# Substitutions in a minibinder against anthranilate synthase component II

The target is anthranilate synthase component II from Pseudomonadota, possibly a single domain of it: MTRRHVLIIDNFDSFVFNVPQVMARAHDLTFDMVPNDAVEDRHLCLDRYSHVVISPGPGNPTDPADFGGSSRVIAFYAGRKPLLGICLGHQGIAAHFGARIETARRIMHGKSSRLEVTGDCPMFAGVGAPETMRYHSLVVAPGTLPPMFRVTAVTDDEHREIMAFSAPEQKIFALQFHPESVATPEGPRMLSNFLSIT

The starting design is an 88-residue minibinder: GITLDELLDRLTRRIVEAGASKDENYSISEEELRRILREIRDEAREAGLEGSLEELGFLFNLLISKLIPRKHRRKVVEVFRDVMAEVQ

The binder meets a site made largely of loops. Its third helix runs from target Ser181 and Val182, past Tyr135 and His178, to Pro58. Its fourth helix covers target Phe12 and Phe15 and sets arginines against target Asp10, Asp37 and Asp66. All structures and binding changes described here are computed, not measured. Each candidate is made from, and compared with, the best design so far, called the working design.

(1) If R81K is made, the working design is predicted to remain the better binder. Binder Arg81, in the fourth helix, forms a salt bridge with target Asp10 and a hydrogen bond to the backbone of Asp13. Lysine keeps both and also touches target Ser14, so the contacts do not explain the decline. Arginine stays.

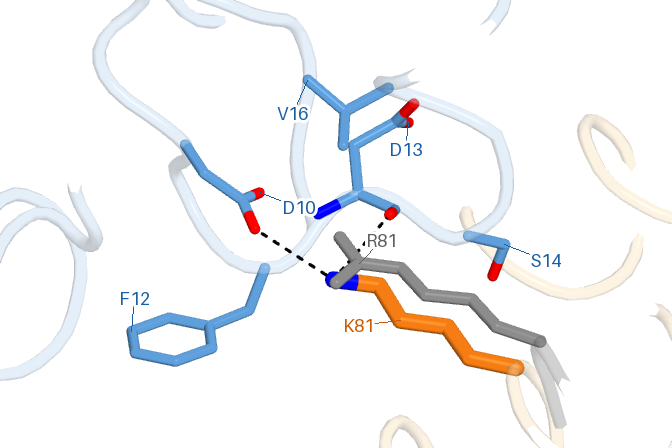
R81K is shown near target Asp10, Asp13 and Ser14, with the old side chain gray, the new one orange and target residues blue. Dashes in these pictures mark polar contacts in a single prediction; some don't hold up in repeat predictions, and the text doesn't count them.

(2) S52A with E54A produces far tighter predicted binding than the working design. In the third helix, binder Ser52 has no stable contact, and its replacement only grazes target Val182. Binder Glu54 hydrogen-bonds to target Ser181 and the Val182 backbone, whereas Ala54 rests against target Phe15 and Asn18. Binder Glu55 now engages Ser181 and Val182, and binder Asn61 moves its packing to target Gly57 and Pro58. The helix appears to settle differently, although neither substitution can be credited alone. Both are carried forward.

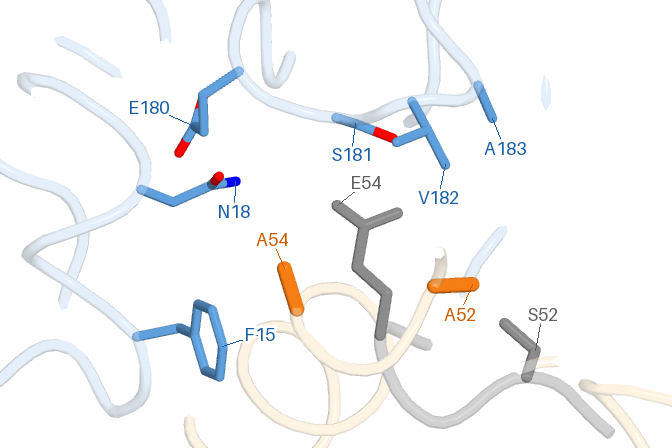
E54A and S52A are shown with target Phe15, Asn18, Ser181 and Val182.

(3) With E55D and F58E present, the binder's hold is expected to loosen greatly. Binder Asp55 keeps the hydrogen bonds to target Tyr135 and Ser181 but loses the one to the Val182 backbone. Binder Phe58 lies against target Tyr135, His178, Glu180 and Ser181, and glutamate there brings negative charge close to target Asp13 and Glu180. Shorter reach and repulsion may both contribute, and the pair is dropped.

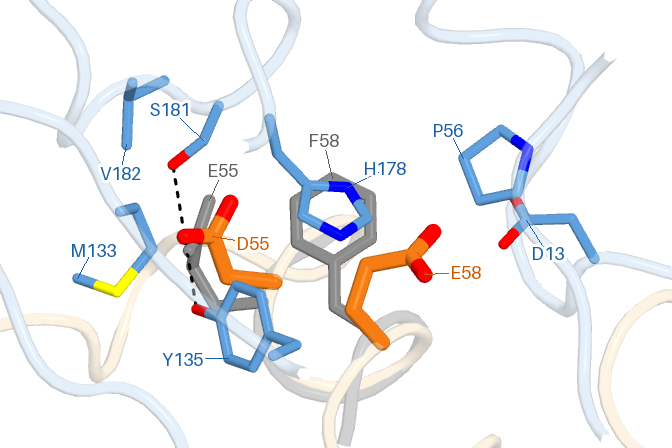
F58E and E55D are shown with target Asp13, Tyr135, His178 and Ser181.

(4) The R70N substitution raises predicted affinity. Binder Arg70, in the fourth helix, forms salt bridges with target Asp63 and Asp66 and leans on Ala65, while asparagine simply hydrogen-bonds to Asp66. The contacts give no obvious reason for a gain, though a compact polar side chain may fit this edge more easily. R70N joins the working design.

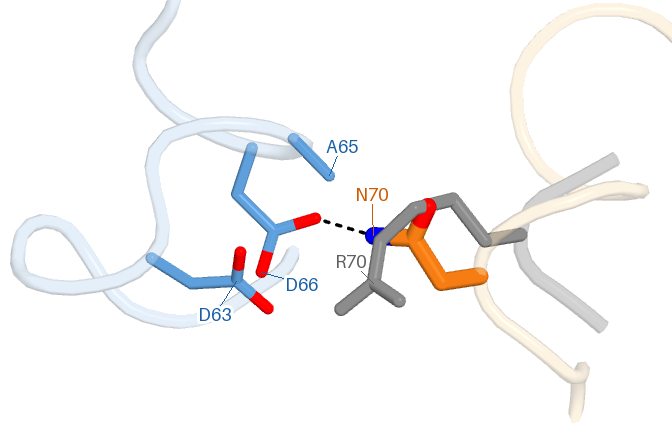
R70N is shown with target Asp63, Ala65 and Asp66.

(5) If F58R is introduced, the working design is expected to stay ahead. Arginine preserves the packing partners of phenylalanine, adding a salt bridge to target Glu180 and a hydrogen bond to Asn18. However, binder Ala54 loses its packing against target Asn18, as does binder Glu55 against target Ser181 and Val182. These losses may outweigh the new polar contacts, and the candidate is set aside.

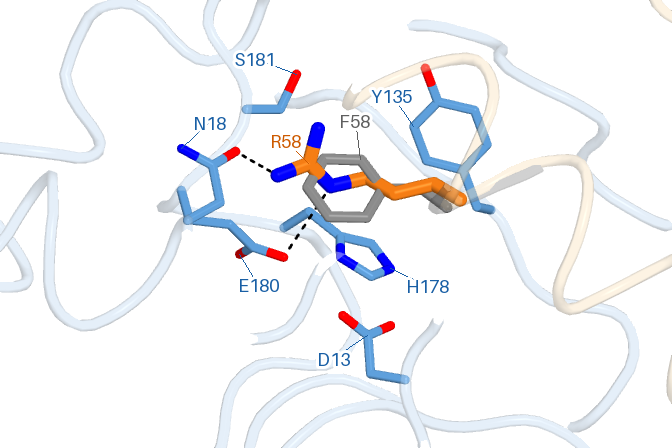
F58R is shown with target Asn18, Tyr135, His178 and Glu180.

(6) F58R with R73Y gives far looser modelled binding than the working design. Binder Arg58 pairs with target Asp13 and Glu180, while binder position 73, in the fourth helix, trades its salt bridge with target Asp66 for contact with Pro58 and Gly59. Binder Glu55 also loses its hydrogen bond to target Ser181. The decline exceeds that of F58R alone, suggesting that tyrosine adds a cost in this setting. Neither is kept.

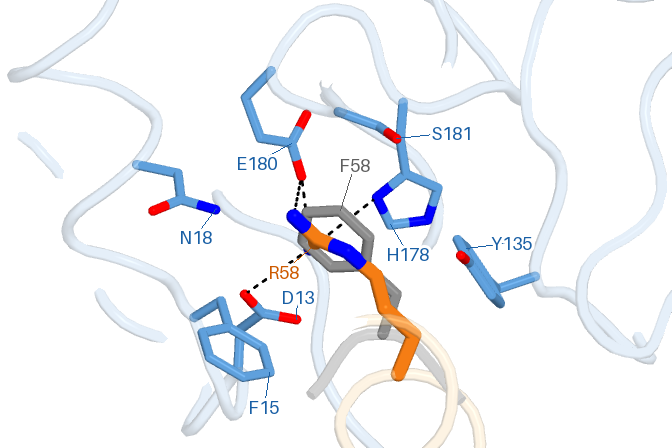
F58R is shown with target Asp13, Tyr135, His178 and Glu180.

(7) Once E55D and L62F are in place, the predicted hold weakens sharply. Binder Asp55 retains only a hydrogen bond to target Ser181, giving up Tyr135 and Val182. Further along the third helix, binder Leu62 touches target His109, His136 and Ser137, and phenylalanine exchanges His136 for Ile107. The shortened acid is again a plausible cause, but the bulkier ring could also matter. Both are discarded.

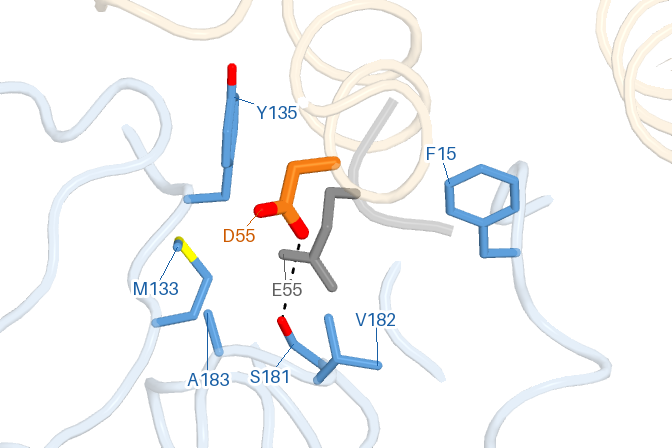
E55D is shown with target Tyr135, Ser181 and Val182.

(8) The E55Y and F58M substitutions severely compromise computed affinity. Binder Tyr55 finds no lasting partner, so the glutamate's hydrogen bonds to target Tyr135, Ser181 and Val182 disappear. Binder Met58 still meets target Tyr135 and His178, but no longer Glu180 or Ser181. An aromatic ring probably cannot stand in for a carboxylate that accepts hydrogen bonds from several directions, though methionine may share the cost. The working design is unchanged.

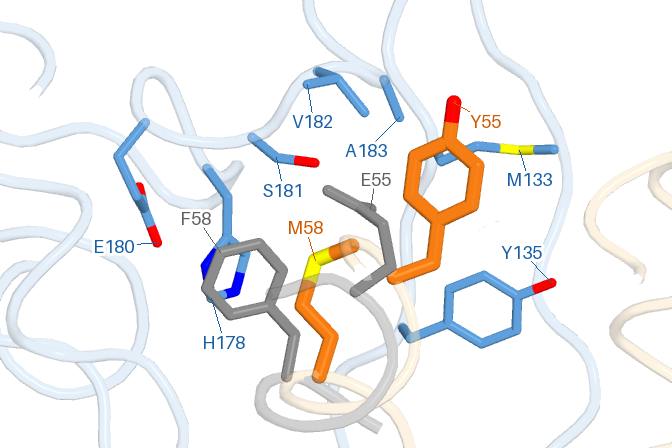
E55Y and F58M are shown with target Tyr135, His178, Ser181 and Val182.

(9) If A54I and N61R go ahead, the working design remains by far the better predicted binder. Binder Ile54 keeps target Phe15 but loses Asn18. Binder Asn61 hydrogen-bonds to target Asp13 and Ser14; arginine abandons Ser14, forms a salt bridge with Asp13 and reaches His178 and the Tyr135 backbone. Binder Glu55 loses its bond to the target Val182 backbone, so added bulk at either position may displace the helix. The pair is rejected.

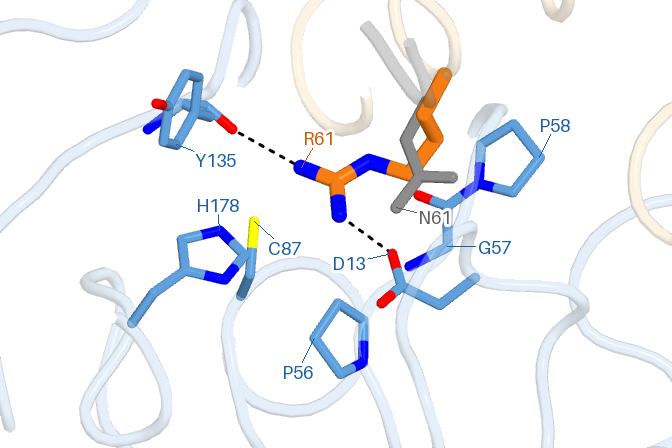
N61R is shown with target Asp13, Pro58, Tyr135 and His178.

(10) S65Q with R73H produces predicted binding about equivalent to that of the working design. Binder Ser65, in the third helix, hydrogen-bonds to the backbone of target Gly59, and glutamine adds bonds to the Pro58 backbone and Ser137. Binder His73 lies against target Pro58, and the salt bridge to Asp66 is gone. The substitutions may each be neutral or may offset one another. Neither is adopted.

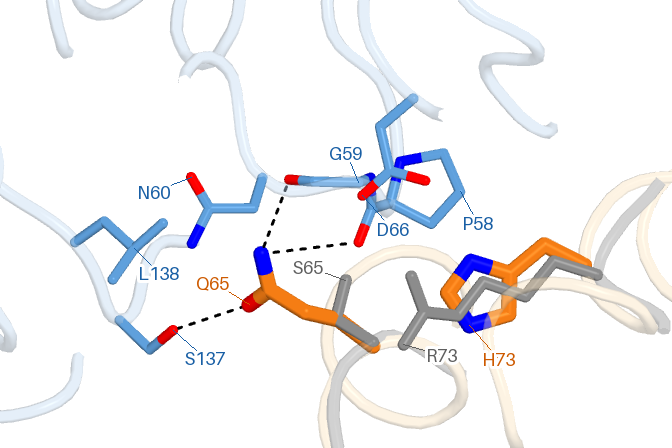
S65Q and R73H are shown with target Pro58, Gly59, Asp66 and Ser137.

(11) Provided V77I and M84A are present, the modelled hold loosens greatly. In the fourth helix, binder Ile77 contacts target Phe12 just as valine does, but binder Ala84 scarcely reaches target Phe15, which methionine covers. Binder Leu53 also loses Phe15, although binder Phe80 gains it. Disturbed packing around these target rings is a possible cause, with the share of each substitution unknown. Both are dropped.

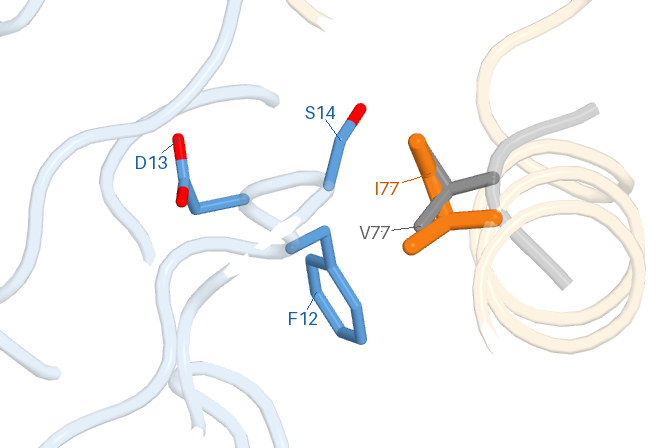
V77I is shown with target Phe12, Asp13 and Ser14.

(12) The N70Q substitution greatly reduces predicted affinity. Glutamine keeps the hydrogen bond to target Asp66, adds one to Asp63 and touches Ala65, yet binder Leu53, Ala54 and Glu55 all lose packing at the other end of the site. Arginine and glutamine both reach Asp63 and Ala65, and both trail asparagine, suggesting that a longer side chain here seats the binder less well. Asparagine stays.

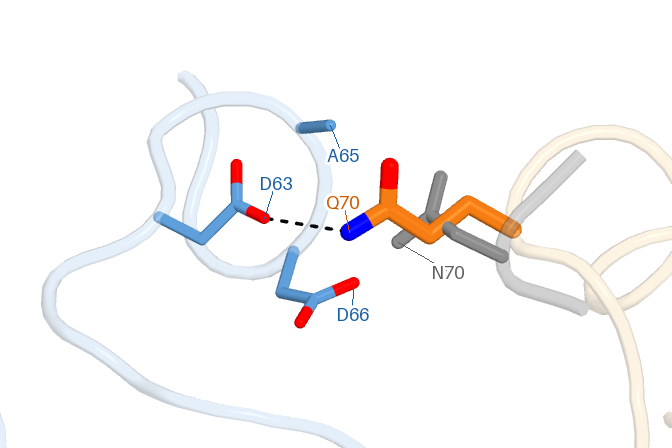
N70Q is shown with target Asp63, Ala65 and Asp66.

(13) If F58R and K66I are made together, the working design is predicted to be outperformed. Binder Arg58 again adds polar contacts with target Asn18 and Glu180. In the third helix, binder Lys66 has no persistent partner, whereas isoleucine makes a hydrophobic contact with target Ile107. This candidate differs from candidate 5 only by K66I, so the gain appears to come from the isoleucine, at least alongside Arg58. Both enter the working design.

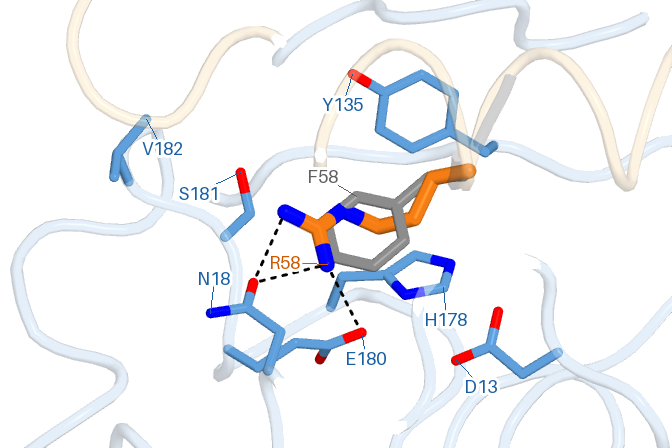
F58R is shown with target Asn18, Tyr135, Glu180 and Ser181.

(14) S65H yields much the same computed binding as the working design. Histidine keeps serine's hydrogen bond to the backbone of target Gly59, adds one to that of Pro58, and rests against Pro58 and Asn60. As in candidate 10, extra contacts with this target loop bring no evident benefit, and serine is retained.

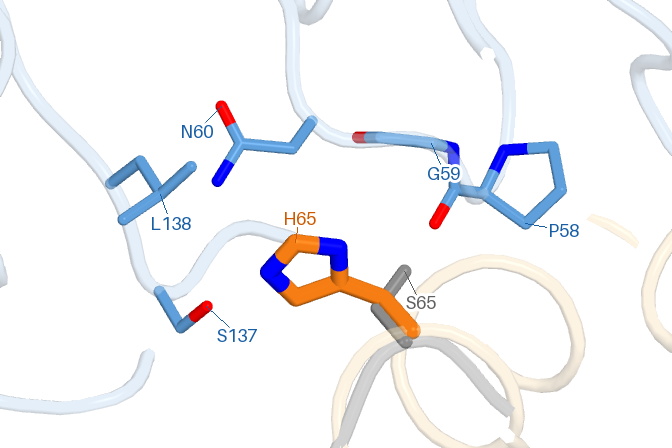
S65H is shown with target Pro58, Gly59 and Asn60.

(15) With S65Q and R81K in place, the binder's hold is expected to loosen. Binder Gln65 exchanges the bond to target Gly59 for one to Ser137 and contact with Pro58. Binder Lys81 touches target Ser14 but lacks arginine's links to Asp10 and Asp13. R81K is the likelier cause, since it is also unfavorable alone in candidate 1. Neither is carried forward.

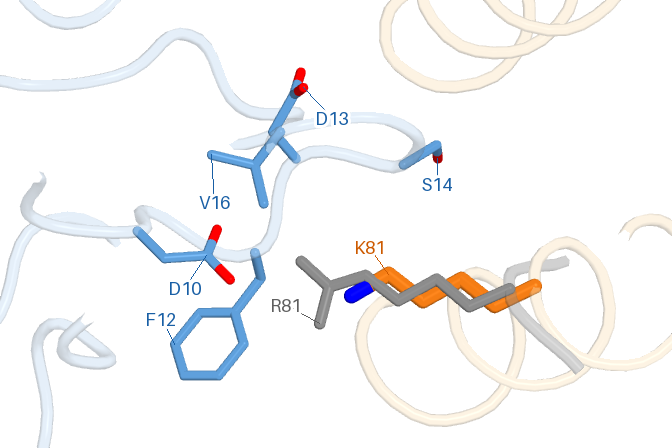
R81K is shown with target Asp10, Asp13 and Ser14.

(16) The E55I substitution severely compromises predicted affinity. Binder Glu55 hydrogen-bonds to target Tyr135, Ser181 and the Val182 backbone, which a hydrocarbon side chain cannot do. The candidate cannot be placed reliably on the target, so its contacts are unknown and this explanation remains an inference. Glutamate stays.

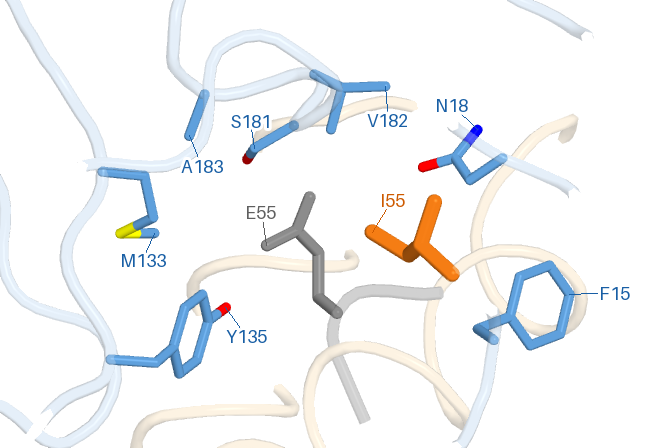
E55I, laid onto the working design's pose, is shown with target Tyr135, Ser181 and Val182.

(17) If E50I and R58K are introduced, the working design is expected to remain much the better binder. Binder Glu50, in a loop, only brushes target Val182, and isoleucine makes no stable contact. Binder Lys58 pairs with target Asp13 and Glu180 and bonds to the Phe15 backbone, but loses arginine's contacts with Asn18, His178 and Ser181. Charge may be a poor replacement for that packing, although an effect of E50I cannot be excluded. The pair is discarded.

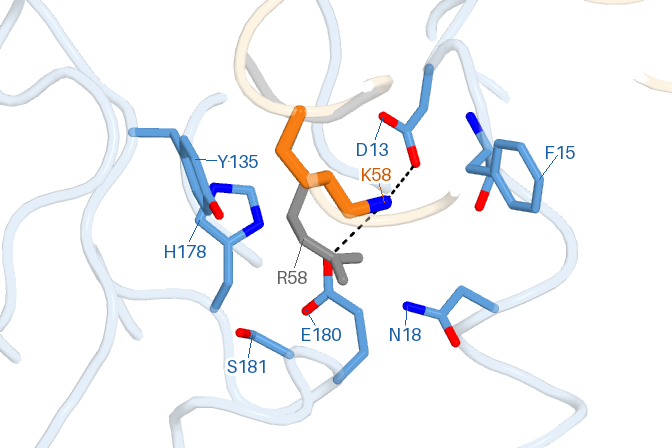
R58K is shown with target Asp13, Phe15, Tyr135 and Glu180.

(18) R58I produces predicted binding roughly level with the working design. Isoleucine gives up the salt bridge to target Glu180 and the hydrogen bond to Asn18, but still sits against Tyr135, His178, Glu180 and Ser181. Covering this surface therefore seems to matter more than carrying a positive charge. Arginine is retained.

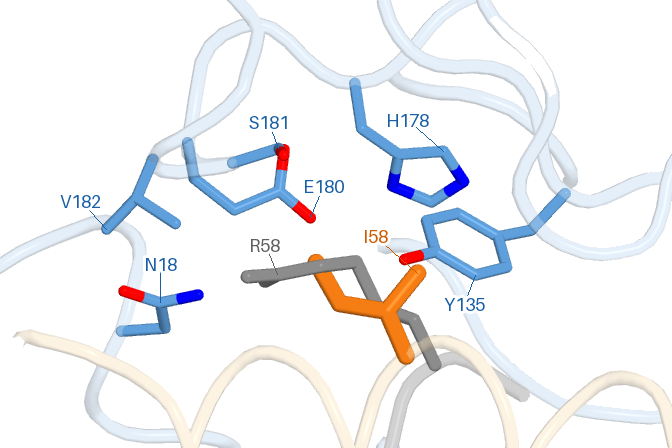
R58I is shown with target Tyr135, His178, Glu180 and Ser181.

The best design overall is candidate 13, which carries S52A, E54A, F58R, K66I and R70N. It is predicted to bind far better than the starting design, and its interface is modelled with confidence.

Its sequence is: GITLDELLDRLTRRIVEAGASKDENYSISEEELRRILREIRDEAREAGLEGALAELGRLFNLLISILIPNKHRRKVVEVFRDVMAEVQ

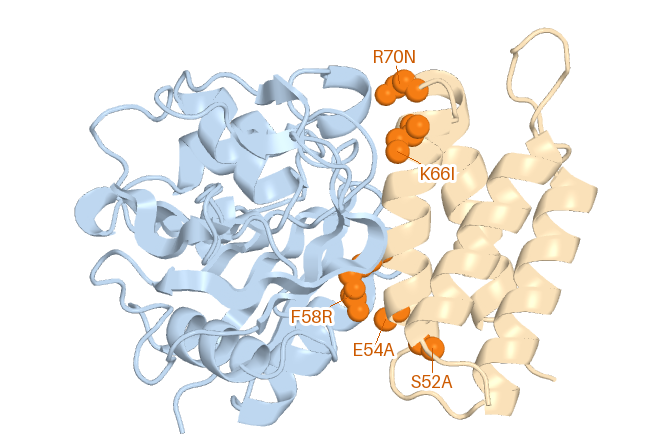
The final complex is shown with the target pale blue, the binder pale orange and the side chains that differ from the start as orange spheres.

The predictions favor a binder whose third helix carries most of the interface. They prefer alanines at binder positions 52 and 54, introduced only as a pair, and glutamate at 55 to hydrogen-bond with target Tyr135, Ser181 and Val182. Binder position 58 is best served by a side chain that covers target Tyr135, His178, Glu180 and Ser181, with or without a positive charge. Binder Asn61 supplies hydrogen bonds to target Asp13 and Ser14, and the binder's hydrophobic Leu62 and Ile66 meet target Ile107. On the fourth helix, the favored residues are a short amide at 70, facing target Asp66, and arginine at 81, facing target Asp10. Binder position 65 accepts histidine about as well as serine.

The predictions disfavor replacing binder Glu55, lengthening Asn70 or putting lysine at 81. On the weaker evidence of paired substitutions, they also discourage glutamate or lysine at 58, tyrosine at 73, added bulk at 54 and 61, and V77I with M84A. Throughout, a new salt bridge or hydrogen bond is a poor guide to predicted affinity when it comes at the expense of the contacts made by binder residues 53 to 55.